# Design review: a nanobody against an RHS repeat protein

The target is an RHS repeat protein from a Verrucomicrobiota bacterium, possibly a single domain of it.

Target sequence: MSMHPDGSRTVYNFDPPQHKAVATTTDADGKLRETIRYELDDAGRFSSAEISGPDNRIRLRSRYKYDDAGRILEETQSVPDGTLQHKIVYNYDSSGKQTGYSIFDASGKIVGGKGAAVVRASPSPKPREKTRR

The site runs across several strands and their connecting loops. The strands present aromatic residues, including Tyr12, Phe14, Tyr38, Tyr90 and Tyr92, while the loops include Asp42 to Phe46 and Asp68 to Ile72.

Starting nanobody: EVQLVESGGGLVQAGGSLRLSCAASGSIDDILTIGWYRQAPGKQRVVVASIVMNSYLKYSNSVKGRFTISRDNAKNTVYLQMNSLKPEDTAVYYCWLATFSLRDYWGQGTQVTVSS

Numbering is sequential along each chain, not by an antibody scheme. All structures and binding outcomes here are predictions from a modeled interface, not measurements. Each variant is made from the running best, initially the starting nanobody, and compared with it.

## 1. L32S/D104A

Should the binder carry L32S/D104A, its predicted affinity falls sharply. Binder Leu32, in CDR1, lies against target Leu40 and Phe46, while Asp104 in CDR3 only grazes the target. The variant has no reliable pose. Serine probably leaves the hydrophobic patch uncovered, but either edit could be responsible.

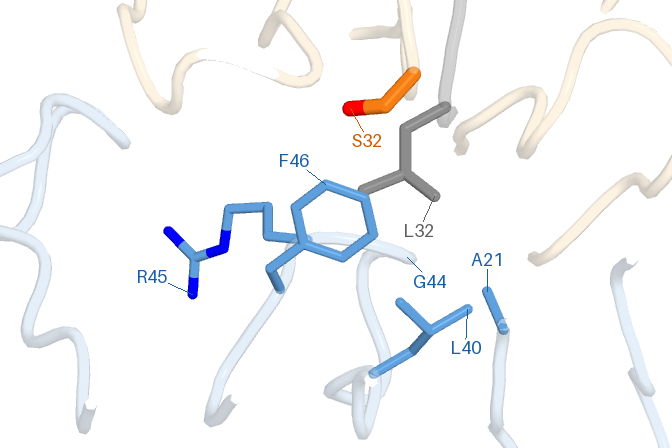
L32S near target Leu40 and Phe46, with the old side chain gray, the new one orange and target residues blue. These views use one predicted model apiece and draw its polar contacts as dashes; the text counts only contacts that most of the models share.

## 2. L32R/M53W

L32R/M53W is expected to lower affinity greatly. Binder Met53, in CDR2, rests on target Tyr12, Asn13, Phe14 and Ala21. Tryptophan is bulkier and stiffer, and Arg32 brings charge to leucine's nonpolar patch. Either could explain why the model cannot place the variant confidently.

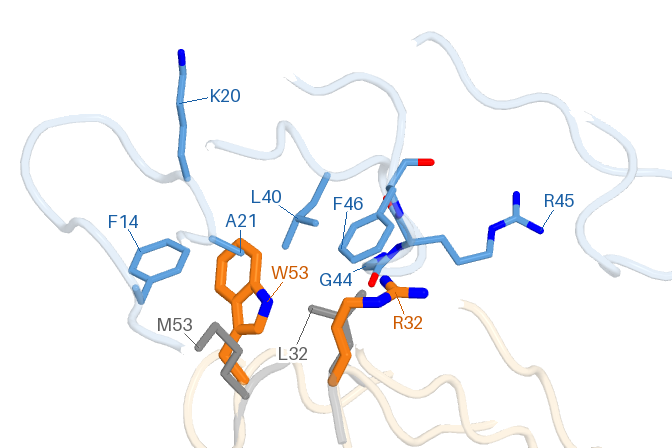
L32R/M53W laid onto the earlier design's pose, near target Phe14, Ala21, Leu40 and Phe46.

## 3. F100R

Between the running best and the F100R variant, the predicted better binder is the running best, by far. Binder Phe100, in CDR3, sits among target Tyr12, Ala21, Tyr38 and Phe46. This edit alone leaves no dependable pose, suggesting that the largely aromatic pocket suits a nonpolar ring better than a flexible, charged chain.

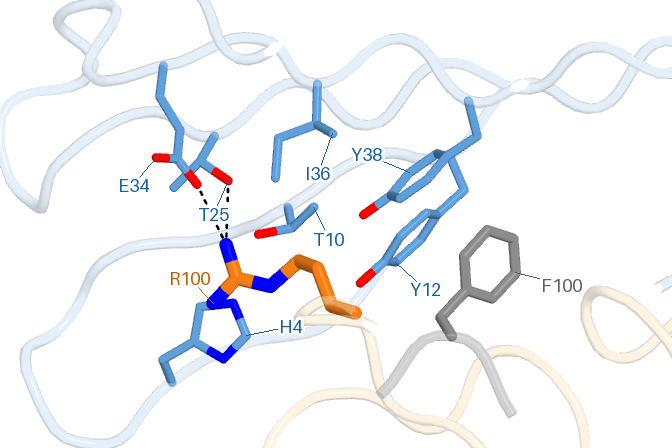
F100R with target residues including Tyr12, Glu34 and Tyr38.

## 4. S55E/Y56R

Given S55E/Y56R, the variant is expected to surpass the running best. In CDR2, binder Ser55 has no consistent contact, whereas Glu55 reaches target Phe14. Arg56 keeps tyrosine's contact with Phe14 and adds packing and a hydrogen bond to target His19.

The longer polar side chains seem to extend the interface enough to outweigh a lost backbone hydrogen bond from binder Leu102 to target Gln98. Neither edit can be credited alone, and both carry forward.

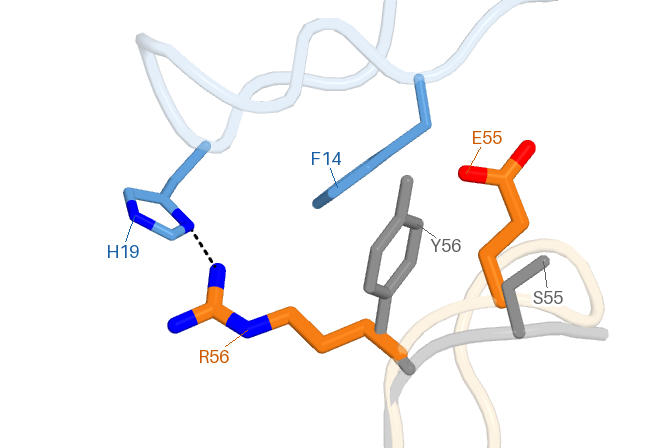
S55E/Y56R beside target Phe14 and His19.

## 5. R56Y/F100D

The R56Y/F100D change is predicted to hurt binding badly, and no trustworthy pose emerges. It removes the arginine that bonds to target His19 and puts a small acid in place of binder Phe100. Since Tyr56 is compatible with the starting pose, F100D is the likelier cause, again replacing the pocket's ring with a charge.

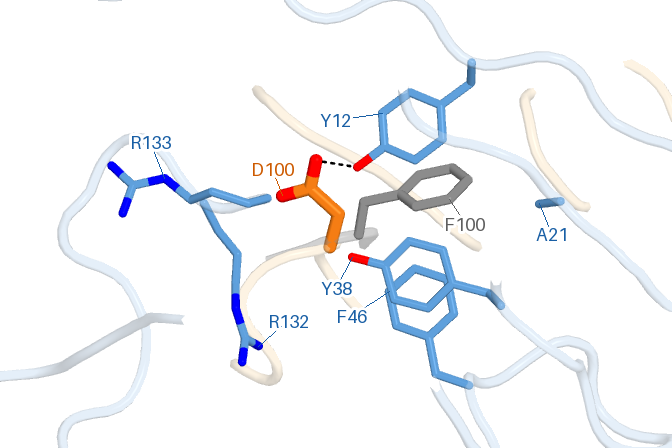
F100D with target residues including Tyr12, Ala21, Tyr38 and Phe46.

## 6. T33V

For variant T33V, computed affinity is far below that of the running best. Binder Thr33, in CDR1, touches target Gly44 and hydrogen-bonds to its backbone. Valine has nearly the same shape but no hydroxyl, so the loss of a credible pose points to that bond as an anchor.

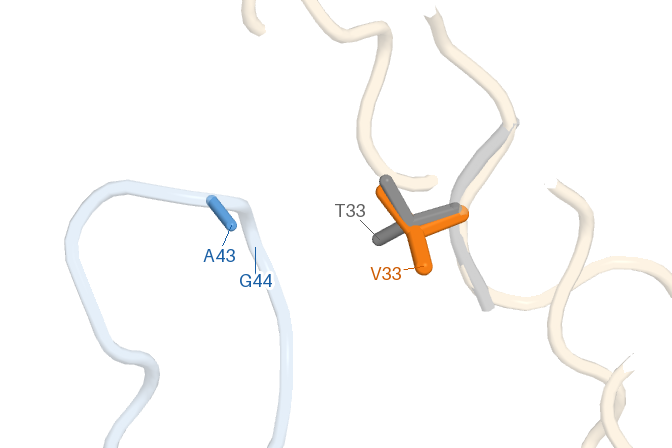
T33V laid onto the earlier design's pose, beside target Ala43 and Gly44.

## 7. L32F/K58R

With L32F/K58R, the binder's predicted affinity drops steeply, and its placement becomes uncertain. Binder Lys58, in CDR2, hydrogen-bonds to the backbone of target Asp41; arginine keeps the charge but changes the geometry. Phe32 stays hydrophobic but may crowd target Leu40 and Phe46. The two effects cannot be separated.

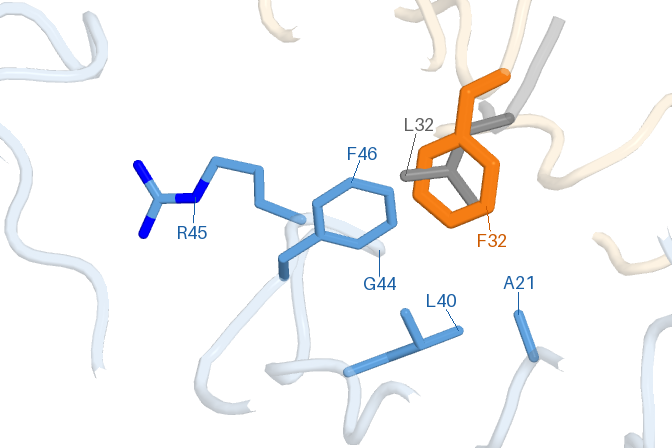
L32F near target Leu40, Gly44 and Phe46.

## 8. A98L

A98L is expected to raise affinity greatly. Binder Ala98, in CDR3, makes no lasting contact, while leucine reaches target Arg45, whose long side chain offers a nonpolar surface.

Further along the loop, binder Leu102 regains its backbone hydrogen bond to target Gln98, and Arg103 and Asp104 bond to the backbones of target Gln98 and Ile72, respectively. Filling a gap seems to seat the whole loop better. Leu98 carries forward.

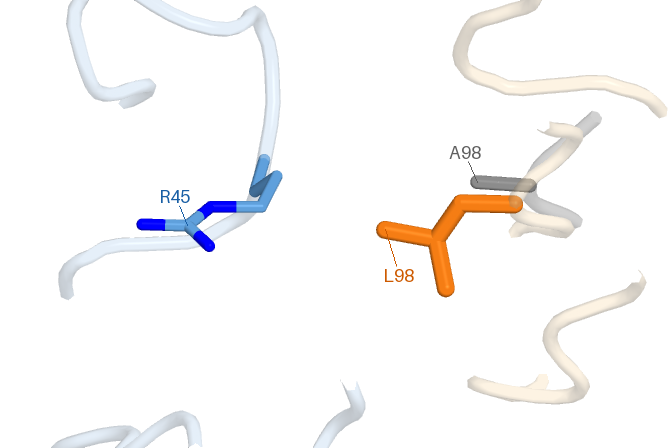
A98L beside target Arg45.

## 9. D30N

Of the running best and the D30N variant, the model strongly favors the running best. Binder Asp30, in CDR1, hydrogen-bonds to target Ser2 and the Met1 backbone, and leans on Tyr12. Asparagine is similar in size and can also form hydrogen bonds, yet it yields no reliable pose. The contacts do not explain so large an effect.

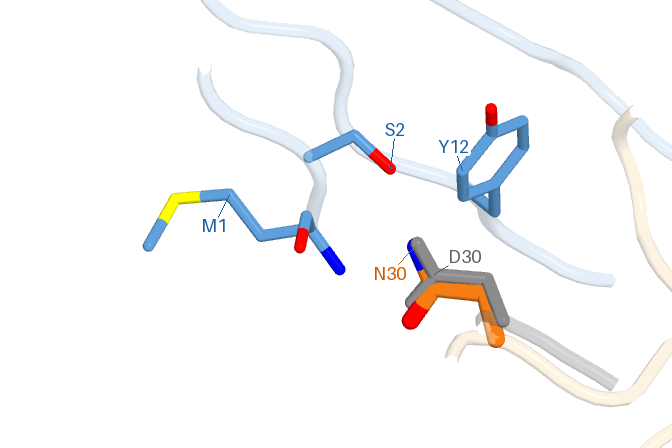
D30N laid onto the earlier design's pose, near target Met1, Ser2 and Tyr12.

## 10. V52P/E55D

Given V52P/E55D, the variant is expected to fall far short of the running best. Binder Val52, in CDR2, packs against target Phe14, which Glu55 now only brushes. Proline restricts the backbone and may distort CDR2, leaving no convincing pose, though the shorter acid at 55 could also contribute.

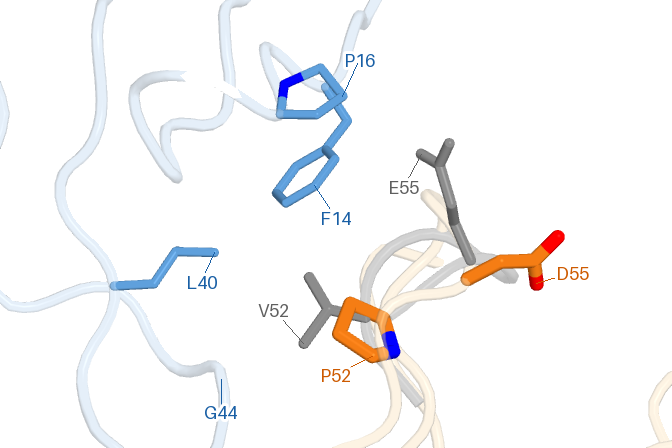
V52P/E55D laid onto the earlier design's pose, near target Phe14, Pro16, Leu40 and Gly44.

## 11. V52I

The V52I change is predicted to be about neutral for binding. Isoleucine keeps the contact with target Phe14 and also reaches Gly44. Binder Lys58 gains a salt bridge to target Asp42, while framework Tyr37 loses its hydrogen bond to target Arg45. These changes apparently balance, and Val52 stays.

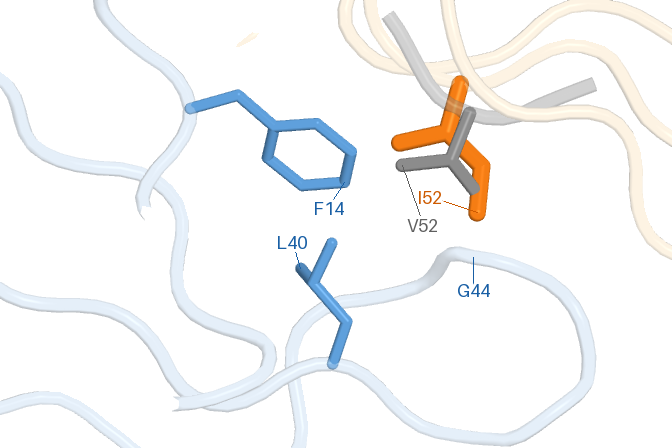
V52I near target Phe14, Leu40 and Gly44.

## 12. L32M/L102E

Variant L32M/L102E has much lower computed affinity than the running best and no secure pose. Binder Leu102 lies on target Phe46, Tyr64 and Tyr90, an aromatic surface that probably offers a carboxylate little in return for shedding water. Met32 also gives up leucine's branched shape, so the cause remains ambiguous.

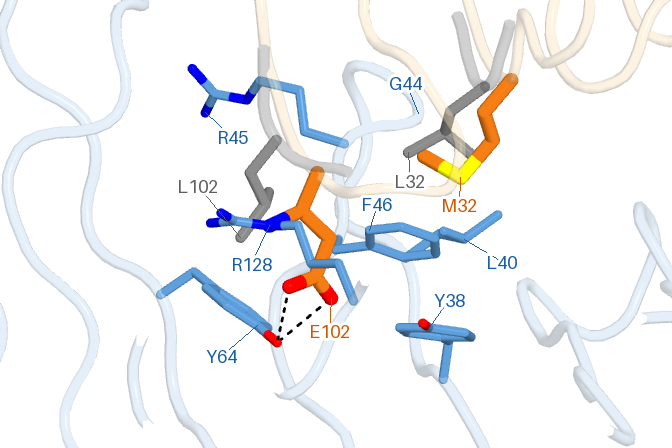
L32M/L102E with target residues including Leu40, Phe46 and Tyr64.

## 13. D104N

Should the binder carry D104N, its modeled affinity falls sharply. Binder Asp104 now packs on target Tyr92 and hydrogen-bonds to Tyr92, Gln98 and the Ile72 backbone. Asn104 merely skims this region. Binder Leu102 and Arg103 also lose their bonds to Gln98, and Tyr37 its bond to target Arg45. The carboxylate, a stronger hydrogen-bond acceptor than the amide, appears to hold this end of CDR3 in place.

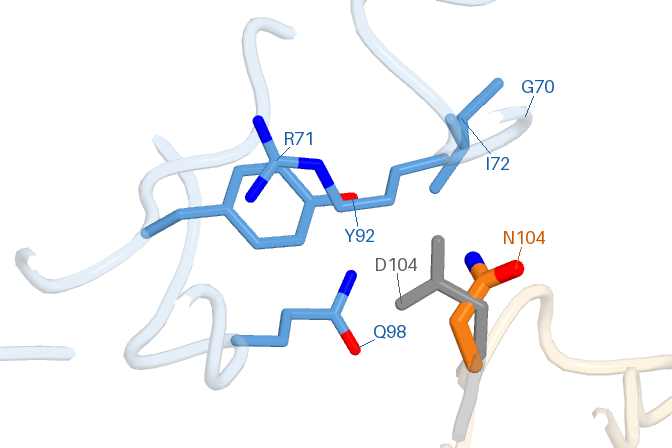
D104N near target Arg71, Ile72, Tyr92 and Gln98.

## 14. K58N/L102P

K58N/L102P is expected to raise affinity. Binder Lys58 touches target Gly44 at this stage, whereas Asn58 touches Asp42. Pro102 keeps contact with target Phe46 and Tyr90 and adds Ile72, giving up Tyr64 and the backbone bond to Gln98. Its nonpolar ring suits this surface and may stiffen CDR3.

Elsewhere, binder Val52 reaches target Gly44, Met53 shifts from target Tyr12 and Asn13 toward Asp15 and Pro16, and Tyr37 loses its bond to target Arg45. The gain cannot be assigned to one edit, and both carry forward.

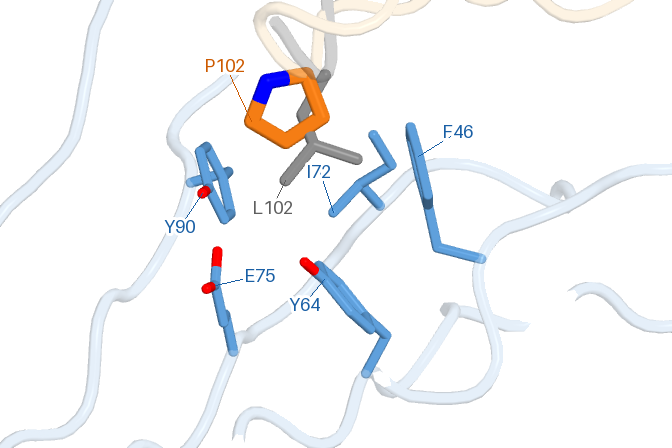
L102P among target Phe46, Tyr64, Ile72 and Tyr90.

## 15. T33E/D104G

Between the running best and the T33E/D104G variant, the running best is predicted to bind far better. Glu33 removes the hydroxyl that bonds to target Gly44, and Gly104 removes the side chain lying against target Arg71, Ile72 and Tyr92. The model finds no settled pose, consistent with the earlier single edits at both positions.

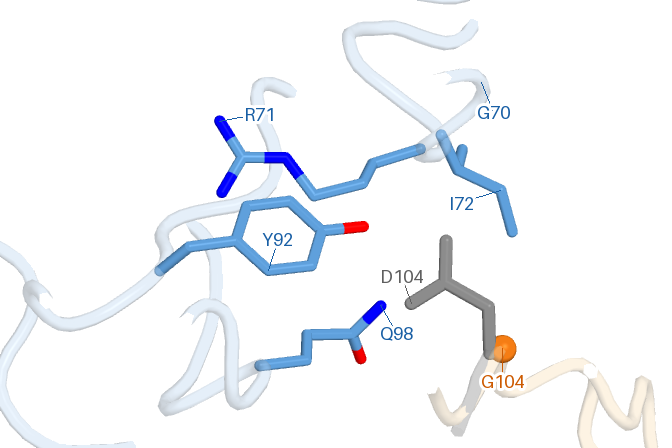
D104G laid onto the earlier design's pose, near target Arg71, Ile72 and Tyr92.

## 16. D30L

Given D30L, the variant is expected to roughly equal the running best. Leucine gives up the hydrogen bond to target Ser2 but keeps contact with Tyr12 and adds Phe14, so nonpolar packing may compensate. An acid is therefore not essential at binder position 30 in this design, which leaves the D30N result unexplained. Asp30 stays.

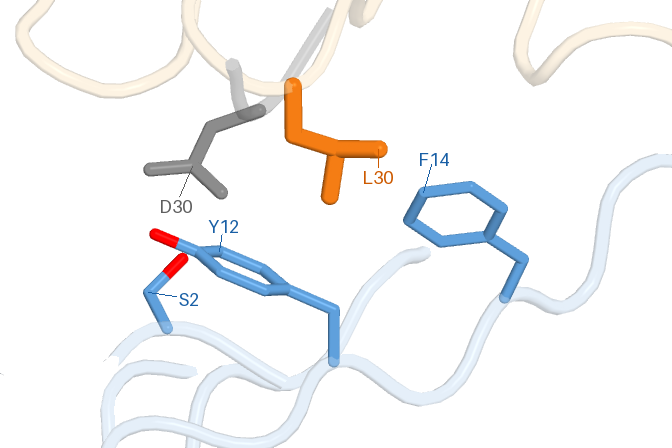
D30L near target Ser2, Tyr12 and Phe14.

## The best design

The overall best is variant 14, carrying S55E/Y56R/K58N/A98L/L102P. It is predicted to bind far better than the starting nanobody, with a confidently modeled interface.

Final sequence: EVQLVESGGGLVQAGGSLRLSCAASGSIDDILTIGWYRQAPGKQRVVVASIVMNERLNYSNSVKGRFTISRDNAKNTVYLQMNSLKPEDTAVYYCWLLTFSPRDYWGQGTQVTVSS

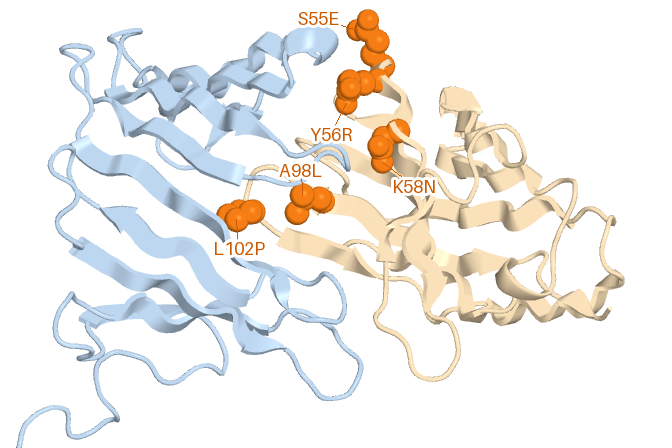
The final complex, with the target pale blue, the binder pale orange and side chains that differ from the start as orange spheres.

## What this target wants

The predictions favor a nonpolar CDR3 core gathered around target Phe46. Binder Phe100 fills the aromatic pocket, Leu98 covers target Arg45 and Ile72, and Pro102, introduced together with Asn58, lies against target Ile72 and Tyr90. Leu32 is prudent to keep beside target Leu40: every replacement comes with a large predicted loss, though always alongside another edit.

The model also favors precise polar anchors: the binder's Thr33 hydroxyl at the target's Gly44 backbone, and its Asp104 carboxylate at target Tyr92 and Ile72. In CDR2, it favors Glu55 with Arg56 near target Pro16 and His19, and accepts valine or isoleucine at 52. Position 30 accepts aspartate or leucine.

The clearest things to avoid are a charge at 100 and even close substitutions such as T33V, D104N and D30N. Glutamate at 102, proline at 52 and tryptophan at 53 are also suspect, although the evidence comes only from paired edits.